# Sequence edits in a nanobody against a nucleotidyl transferase domain protein

The target was the polymerase nucleotidyl transferase domain-containing protein from Spirochaetes bacterium GWF1_51_8, possibly a single domain of it; both chains are numbered sequentially as shown.

Target sequence: MDKKTLISLGELKKRYLPEGFSIIGVFGSFARGQETEKSDIDILYEVDEKFLNKYTGLDAYVRLDKIRLEIRRSIHRNIDLVNKNSLRKSGKKNILSETVYVE

Starting nanobody: QVQLVESGGGLVQAGGSLRLSCAASGFTSDNYYVAWYRQAPGKEREWVAAIFIGSGETKYADSVKGRFTISRDNAKNTVYLQMNSLKPEDTAVYYCYVMQGRNYWGQGTQVTVSA

Predicted complex (target, then binder):
């Protein structure tokens, strides 16, 4: 994974923190150095109560989808946003162990 | 395994109607977001409409509001996009998109609106 992409994700992380959306890091093929030019970037995120108080129901999903599009446009590559709190216990340990943290 | 299959595209004259379908399978709950996107040749994908399956709440882009209706049939695990009063600028490949923990895209269905 190139250094320019990590720097861009760090800047995006700062942009969304005030609304309670936090980019944690990158996992999957990009974290393992197995990506192709067509690979999506798997981005681990979480949201806090500030986000959940502001965005309820459909509005939360619409905001997350808009954030996905904004990140995609900024880094010029398709991404897959994965909520840390949606991970199953059996897979969570493996994902966290390979995560390249942003910041 | 999640699968999304779009259907219902085709060729239609301006002012006509089409109904697109997105059959979704492999989801473990009714708590997920479905959107329709479209992409005209040489343009970026554009968000069109969305529905939250759990509540049935919907939202539309200004360009289609009043002409398009997104709906669901939970018994069939299918989301519909009813497109009325079609215009040549609605010509695009229409994609079904789902967010539930992860992101899923359908293969797309072509809609062509002739003058």
């Amino acid at each position: 994974m190139d250094k320019k992409t990590l720097i861009s994700l760090g800047e995006l992380k700062k942009r969304y923190l005030p609304e309670g959306f936090s980019i944690i890091g990158v996992f999957g093929s990009f974290a393992r150095g197995q990506e192709t030019e067509k690979s999506d970037i798997d981005i681990l995120y979480e949201v806090d109560e500030k986000f959940l108080n502001k965005y309820t129901g459909l509005d939360a999903y619409v905001r997350l989808d808009k954030i996905r599009l904004e990140i995609r446009r900024s880094i010029h590559r398709n991404i897959d946003l994965v909520n840390k709190n949606s991970l199953r216990k059996s897979g969570k340990k493996n994902i966290l162990s390979e995560t390249v943290y942003v910041e | 395994q999640v699968q999304l299959v779009e259907s219902g595209g085709g060729l239609v004259q301006a002012g006509g109607s089409l109904r697109l379908s997105c059959a979704a399978s492999g989801f473990t709950s009714d708590n997920y977001y479905v959107a329709w996107y479209r992409q005209a040749p040489g343009k970026e994908r554009e968000w069109v409409a969305a529905i939250f399956i759990g509540s049935g709440e919907t939202k539309y882009a200004d360009s289609v509001k009043g002409r398009f209706t997104i709906s669901r049939d939970n018994a069939k695990n299918t989301v519909y996009l009813q497109m009325n009063s079609l215009k040549p600028e609605d010509t695009a490949v229409y994609y079904c998109y789902v967010m539930q923990g992860r992101n899923y895209w359908g293969q797309g269905t072509q809609v062509t609106v002739s003058a």

Every structure and every effect on binding reported here was computed, from a structure prediction model's scoring of the interface, and none was measured.

## Methionine 99 to phenylalanine, glycine 101 to proline, asparagine 103 to threonine

All three edits fell in CDR3 of the starting design, the first current lead. Binder Met99 lay against target Tyr61, Leu64 and Asp65, and Gly101 came only lightly near target Leu81, Val82, Asn83 and Ser86. Asn103 hydrogen-bonded to target Asp80 through its backbone and to the backbone of target Leu81 through its side chain.

Once this triple variant was considered, binding to the target was expected to decrease sharply relative to the current lead, which was kept. The model gave no dependable placement for the new side chains. Proline may have stiffened the loop, but the edits were not separated.

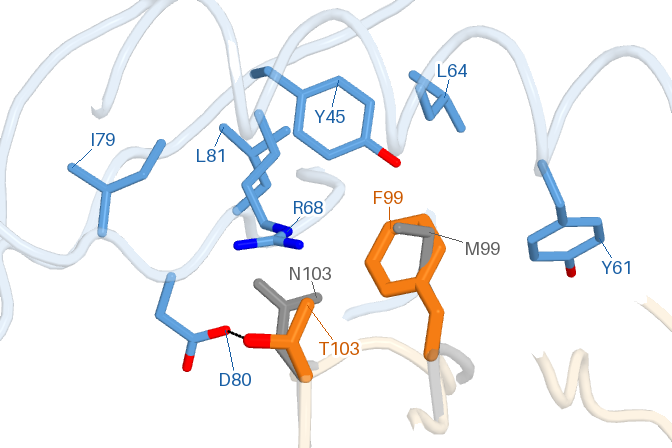
Close-up of methionine 99 to phenylalanine and asparagine 103 to threonine, with the old side chains gray, the new ones orange and target residues including Tyr61, Leu64, Asp80 and Leu81 blue. These views use one predicted model apiece and draw its polar contacts as dashes; the text goes by what most predictions agree on, which may be fewer bonds.

## Isoleucine 51 to valine

Binder Ile51, in CDR2, made only slight contact with target Leu58. The edit removed one carbon from its side chain.

The variant was predicted to bind the target less avidly than the current lead, and it was not carried forward. Its interface was not modelled with confidence, and so slight a contact does not explain the loss.

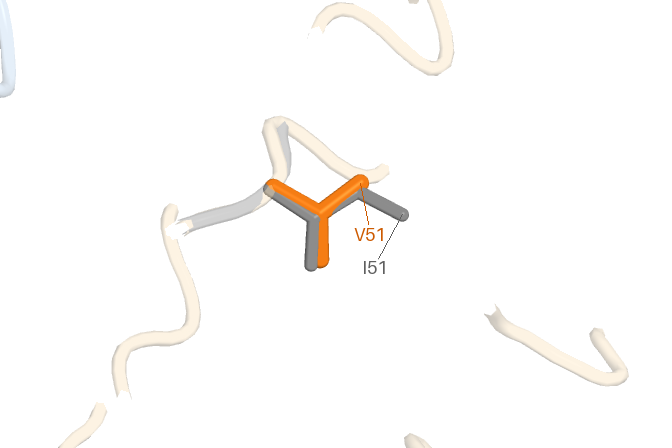
Close-up of isoleucine 51 to valine, the variant laid onto the earlier design's pose, with no target residue close enough to be drawn.

## Asparagine 103 to aspartate

This edit returned to binder Asn103 alone, with its contacts to target Asp80 and the backbone of target Leu81. It exchanged a neutral amide for a negatively charged side chain of similar size.

With aspartate introduced, the predicted affinity of the binder for the target fell steeply, and asparagine was retained. No reliable contacts could be read for the new residue. Repulsion between the binder's new negative charge and target Asp80 is a likely cause.

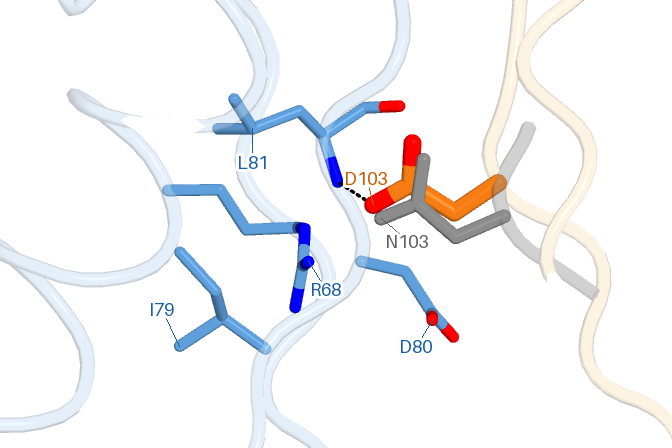
Close-up of asparagine 103 to aspartate, with target residues Arg68, Ile79, Asp80 and Leu81.

## Arginine 102 to glutamate

Binder Arg102, also in CDR3, formed salt bridges with target Asp42 and Asp80 and lay against target Val82. The edit reversed its charge.

Binding of this variant to the target was expected to decrease relative to the current lead, which stood unchanged. The model did not settle on a trustworthy interface. A negative side chain cannot form salt bridges with two aspartates and would probably be repelled by them.

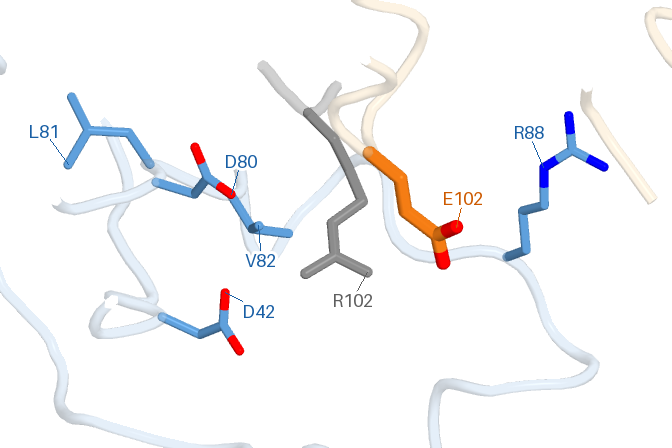
Close-up of arginine 102 to glutamate, with target residues including Asp42, Asp80 and Val82.

## Alanine 50 to serine

Binder Ala50 sat at the start of CDR2, just within reach of target Leu58. Serine added a single hydroxyl group.

The variant was judged likely to bind the target far less avidly than the current lead, and alanine stayed. The new contacts were too uncertain to interpret. A polar group beside a leucine is a poor match, though that alone hardly accounts for so large a predicted drop.

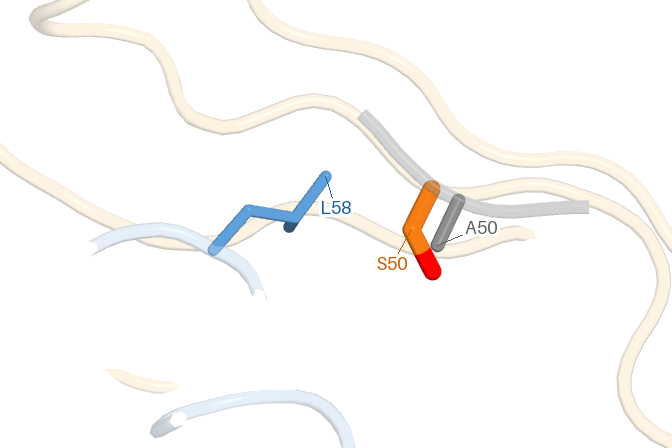
Close-up of alanine 50 to serine, with target residue Leu58.

## Isoleucine 51 to leucine

Binder Ile51, with its slight contact to target Leu58, was edited a second time. Leucine has the same size and greasy character as isoleucine but branches at a different point.

The computed affinity of the binder for the target fell markedly with leucine introduced, and the variant was dropped. Its pose was again unreliable. Since valine had also been predicted to weaken binding, the position seems sensitive to side-chain shape, although the target contacts do not show why.

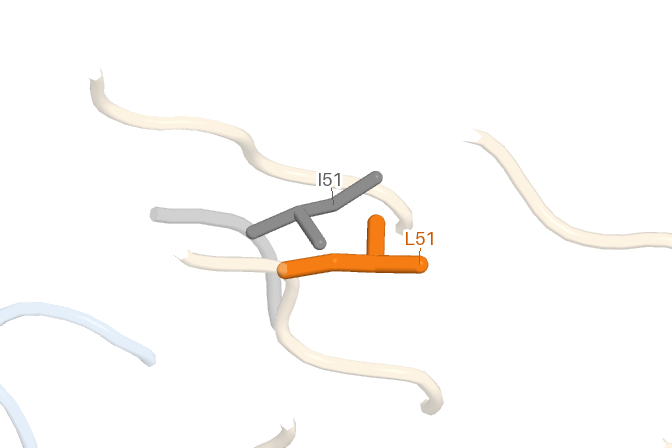
Close-up of isoleucine 51 to leucine, with no target residue close enough to be drawn.

## Tyrosine 32 to arginine

Binder Tyr32, in CDR1, had no steady contact with the target. The edit replaced an aromatic side chain with a long, positively charged one.

Once this variant was considered, binding to the target was expected to increase relative to the current lead. It became the new lead, and arginine 32 was carried forward. Arg32 itself still made no steady contact. Instead, binder Asn31 gained a hydrogen bond to target Tyr61, and binder Tyr37, in the framework, now also lay against target Asp65. The benefit therefore appears to be indirect.

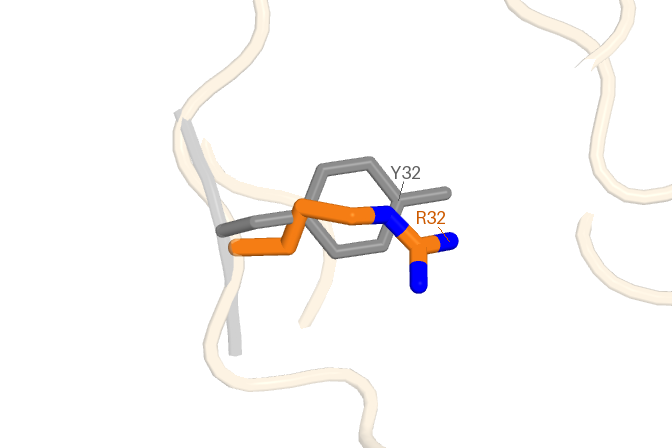
Close-up of tyrosine 32 to arginine, with no target residue close enough to be drawn.

## Asparagine 31 to isoleucine

Binder Asn31, in CDR1, held the newly formed hydrogen bond to target Tyr61. Isoleucine offered a greasy side chain with no hydrogen-bonding group.

The variant was predicted to bind the target less avidly than the current lead, so asparagine remained. Ile31 had no steady target contact, while binder Tyr97 came to rest on target Asp65. That gain evidently did not compensate, and the lost hydrogen bond may have contributed.

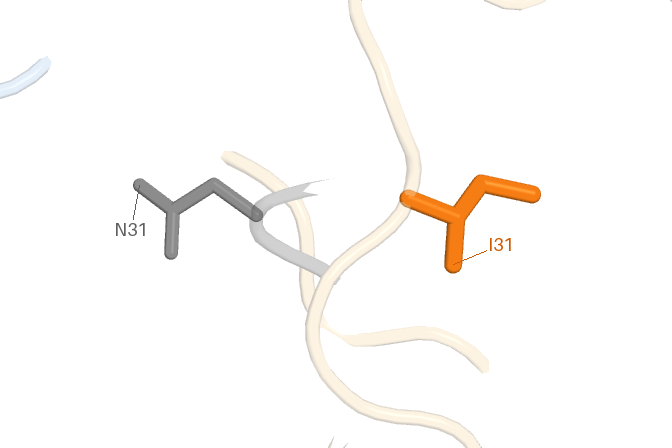
Close-up of asparagine 31 to isoleucine, the old binder laid onto the new pose, with no target residue close enough to be drawn.

## Tyrosine 33 to proline, phenylalanine 52 to methionine, arginine 102 to phenylalanine

Binder Tyr33, in CDR1, lay against target Leu58, Tyr61, Val62 and Asp65 and hydrogen-bonded to Asp65. Phe52, in CDR2, covered target Leu58 and Tyr61, and Arg102 kept its salt bridges to target Asp42 and Asp80.

With the three edits introduced, the predicted affinity of the binder for the target fell, and none was kept. The whole pose shifted. Pro33 reached only target Tyr61, and Met52 only Leu58. Phe102 found greasy neighbors in target Phe27, Val82, Leu87 and Ile95, but the salt bridges were gone, as were the binder's Asn31 hydrogen bond to Tyr61 and Tyr37 hydrogen bond to Arg68. The loss cannot be assigned to one edit.

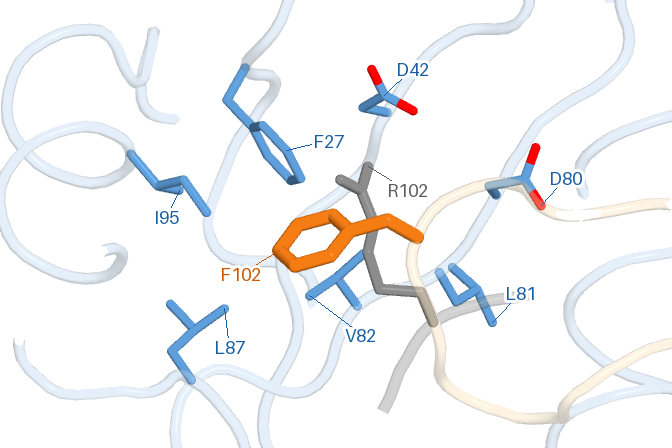
Close-up of arginine 102 to phenylalanine, with target residues including Phe27, Asp42, Asp80, Val82 and Leu87.

## Aspartate 30 to serine, phenylalanine 52 to leucine, glycine 101 to valine

Binder Asp30, in CDR1, had no steady target contact. Phe52 covered target Leu58 and Tyr61, and Gly101 came only lightly near target Leu81, Val82, Asn83 and Ser86.

Binding of this variant to the target was expected to increase relative to the current lead. It took over as lead, with serine 30, leucine 52 and valine 101 all carried forward. Leu52 kept both earlier contacts and added target Gly57, whereas Ser30 still touched nothing steadily and Val101 made only light contact. The hydrogen bond from binder Asn31 to target Tyr61 disappeared, so it was not indispensable. The three edits' shares remain unresolved.

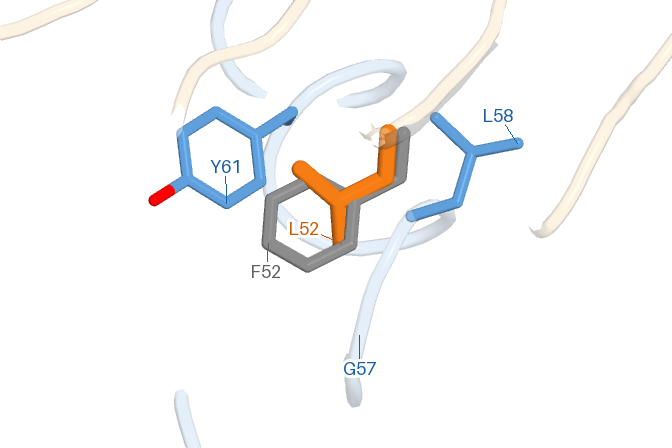
Close-up of phenylalanine 52 to leucine, with target residues Gly57, Leu58 and Tyr61.

## Glutamate 57 to leucine

Binder Glu57, in CDR2, lay against target Leu58 and hydrogen-bonded to that residue's backbone. Leucine removed both the charge and the polar group.

The variant was likely to bind the target less avidly than the current lead, according to the prediction, and was set aside. Leu57 still rested on target Leu58, but the hydrogen bond was lost. Greasy contact alone was apparently no adequate substitute.

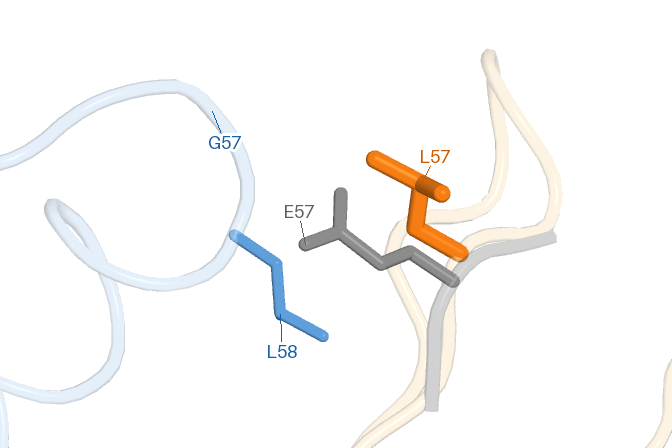
Close-up of glutamate 57 to leucine, with target residues Gly57 and Leu58.

## Glutamine 100 to glycine

Binder Gln100, in CDR3, had no steady target contact. Glycine removed its side chain entirely.

With glycine introduced, the predicted affinity of the binder for the target rose. This variant became the lead, and glycine 100 was carried forward. Gly100 also made no steady contact, and the backbone hydrogen bond from binder Asn103 to target Asp80 was lost. The contacts therefore do not explain the gain; added loop flexibility is only a possibility.

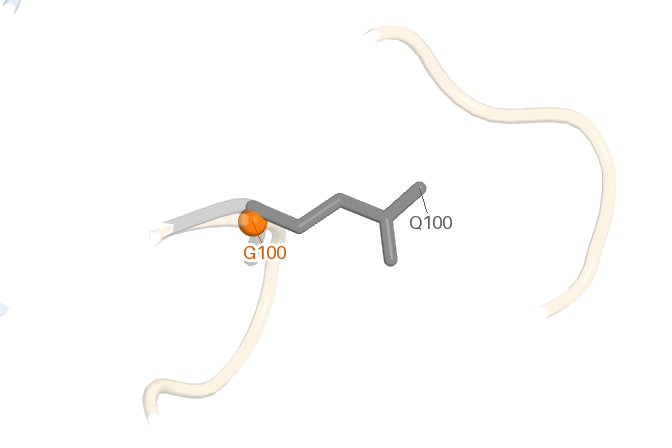
Close-up of glutamine 100 to glycine, with no target residue close enough to be drawn.

## Alanine 35 to phenylalanine, glutamate 57 to methionine, arginine 102 to threonine

Binder Ala35, at the end of CDR1, only grazed target Asp65. Glu57 held its contacts to target Leu58, and Arg102 its salt bridges to target Asp42 and Asp80.

Once this variant was considered, binding to the target was expected to decrease strongly relative to the current lead, which was retained. No new contact was modelled dependably. Threonine carries no charge to replace arginine's, a probable part of the loss, though the other two edits may also have contributed.

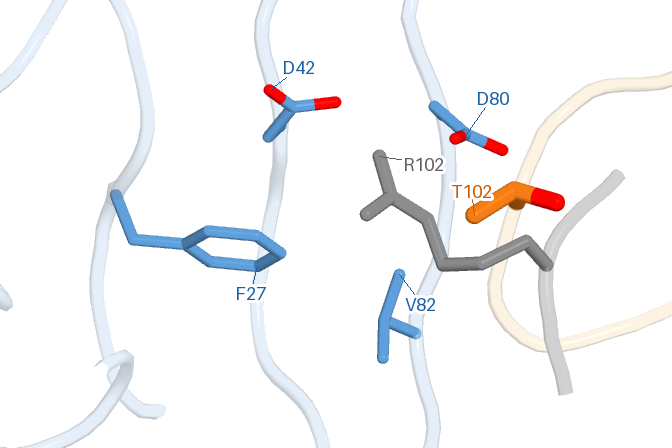
Close-up of arginine 102 to threonine, the variant laid onto the earlier design's pose, with target residues Phe27, Asp42, Asp80 and Val82.

## Leucine 52 to isoleucine

Binder Leu52, in CDR2, lay against target Gly57, Leu58 and Tyr61. Isoleucine kept its size and greasiness but changed its shape.

The variant was predicted to bind the target far less avidly than the current lead, and leucine stayed. Ile52 still met target Leu58 and Tyr61 but no longer Gly57. Shape appears to matter here, although one lost contact seems small beside the predicted penalty.

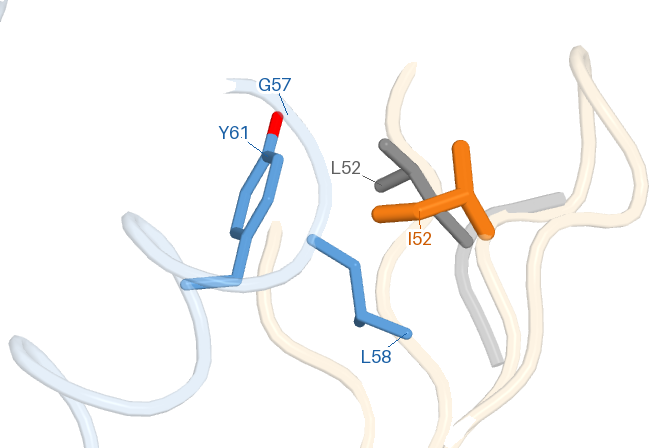
Close-up of leucine 52 to isoleucine, with target residues Gly57, Leu58 and Tyr61.

## Tyrosine 33 to asparagine

This edit tested binder Tyr33 alone. Its ring lay among target Leu58, Tyr61, Val62 and Asp65, and it also hydrogen-bonded to Asp65.

With asparagine introduced, the computed affinity of the binder for the target dropped heavily, and tyrosine was kept. The interface could not be placed with confidence. Asparagine is polar but small and lacks the aromatic surface, which probably left these target residues poorly covered.

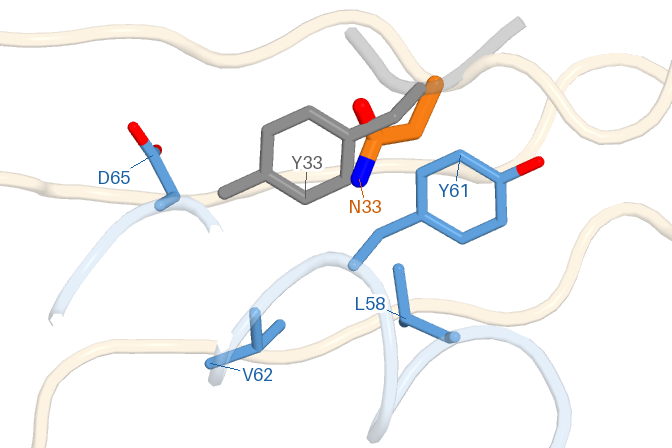
Close-up of tyrosine 33 to asparagine, the variant laid onto the earlier design's pose, with target residues Leu58, Tyr61, Val62 and Asp65.

## Tyrosine 33 to proline, glutamate 57 to histidine, arginine 102 to glutamine

These edits altered three contact residues of the binder: Tyr33 over target Leu58, Tyr61, Val62 and Asp65; Glu57 at target Leu58; and Arg102 at target Asp42 and Asp80.

Binding of this variant to the target was expected to decrease greatly relative to the current lead, which remained in place. No credible new contacts emerged. Glutamine is polar but uncharged, so the salt bridges could not form; how much each edit cost is unknown.

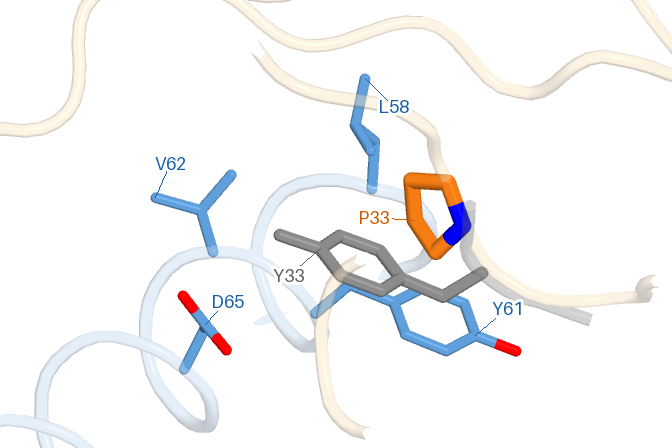
Close-up of tyrosine 33 to proline, with target residues Leu58, Tyr61, Val62 and Asp65.

## Leucine 52 to tyrosine, glutamate 57 to serine, valine 101 to glycine

Binder Leu52 touched target Gly57, Leu58 and Tyr61, and Glu57 contacted target Leu58 and its backbone. Val101, by then settled more firmly, lay against target Ser86.

The variant was considered likely to bind the target less avidly than the current lead, and all three edits were discarded. Tyr52 retained its predecessor's contacts, and Ser57 still met target Leu58, but Gly101 lost Ser86. Binder Asn31 regained its hydrogen bond to target Tyr61, while binder Lys59 lost its salt bridge with target Asp59. That lost charge pair may have contributed.

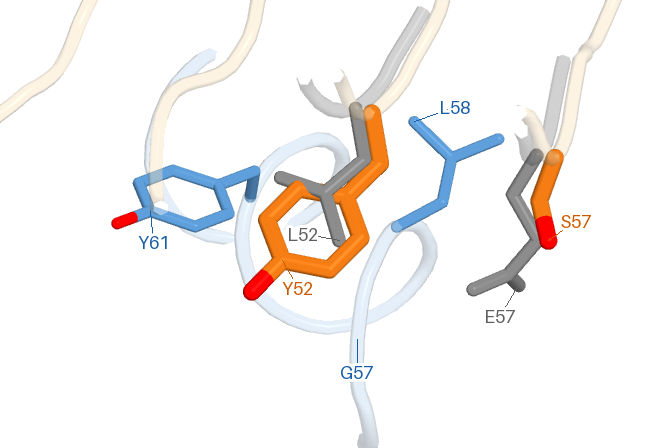
Close-up of leucine 52 to tyrosine and glutamate 57 to serine, with target residues Gly57, Leu58 and Tyr61.

## Threonine 28 to aspartate, tyrosine 97 to aspartate, asparagine 103 to tyrosine

Binder Thr28, in CDR1, came only lightly near target Arg88. Tyr97, in CDR3, lay against target Asp65 and Arg68 and hydrogen-bonded to Arg68. Asn103 bonded to target Asp80 and to the backbone of target Leu81.

With these edits introduced, the predicted affinity of the binder for the target fell severely, and the lead was unchanged. The new contacts could not be resolved. Aspartate 97 would bring a negative charge near target Asp65, a plausible but unisolated cause.

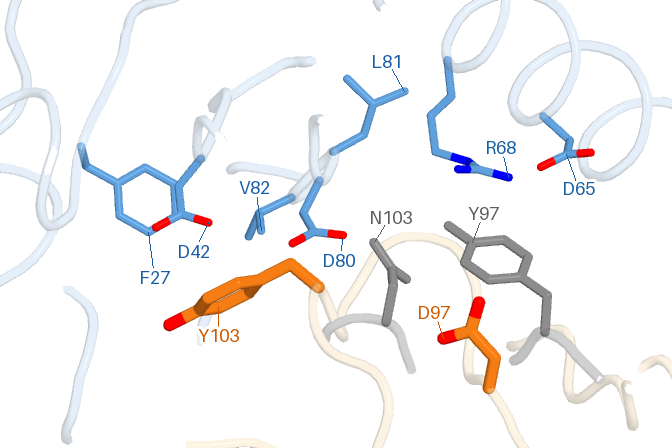
Close-up of tyrosine 97 to aspartate and asparagine 103 to tyrosine, with target residues including Asp65, Arg68, Asp80 and Leu81.

## Glutamate 57 to serine

Binder Glu57, with its contact to target Leu58 and hydrogen bond to that residue's backbone, was here replaced alone by the smaller, uncharged serine.

Binding of this variant to the target was expected to stay level with the current lead, and glutamate was retained. Ser57 still touched target Leu58 but lost the hydrogen bond, which therefore seems to add little by itself.

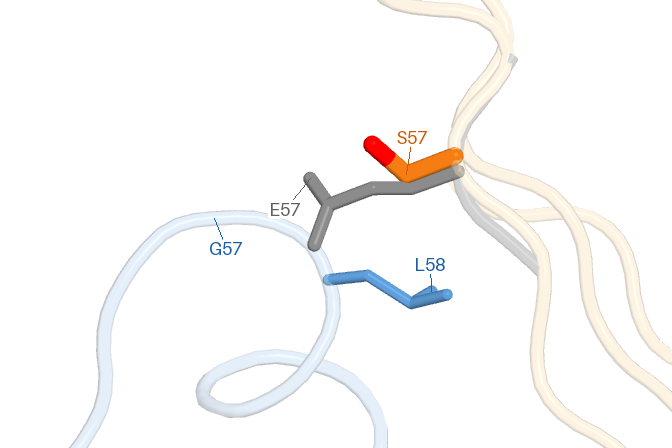
Close-up of glutamate 57 to serine, with target residues Gly57 and Leu58.

## The final design

The best design overall was the lead established by glutamine 100 to glycine. It carried serine 30, arginine 32, leucine 52, glycine 100 and valine 101, and was predicted to bind far better than the starting nanobody.

Final nanobody: QVQLVESGGGLVQAGGSLRLSCAASGFTSSNRYVAWYRQAPGKEREWVAAILIGSGETKYADSVKGRFTISRDNAKNTVYLQMNSLKPEDTAVYYCYVMGVRNYWGQGTQVTVSA

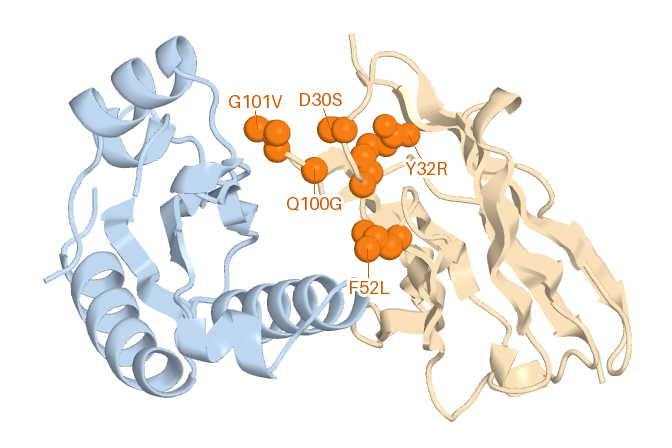
The whole final complex, with the target pale blue, the binder pale orange and the side chains that differ from the start shown as orange spheres.

## What this target wants from a binder

The predictions favor an aromatic side chain with a hydrogen-bonding group at binder position 33, over target Leu58, Tyr61, Val62 and Asp65; asparagine alone was predicted to be far worse. At position 52 they favor leucine, whose shape apparently matters as well as its greasiness. Position 57 tolerates serine as well as glutamate but not leucine.

In CDR3, a positive charge at position 102 suits target Asp42 and Asp80. Glutamate was unfavorable by itself, and uncharged replacements appeared only in weaker combinations. Asparagine is favored at position 103, where added negative charge should be avoided. Tyr97 and Met99 also contribute contacts, but their replacements were never isolated.

Light contact did not mean freedom to change: small edits at positions 50 and 51 were predicted to be costly. Conversely, edits at positions 32 and 100, which lacked steady target contact, were predicted to help, so residues behind the interface also deserve attention.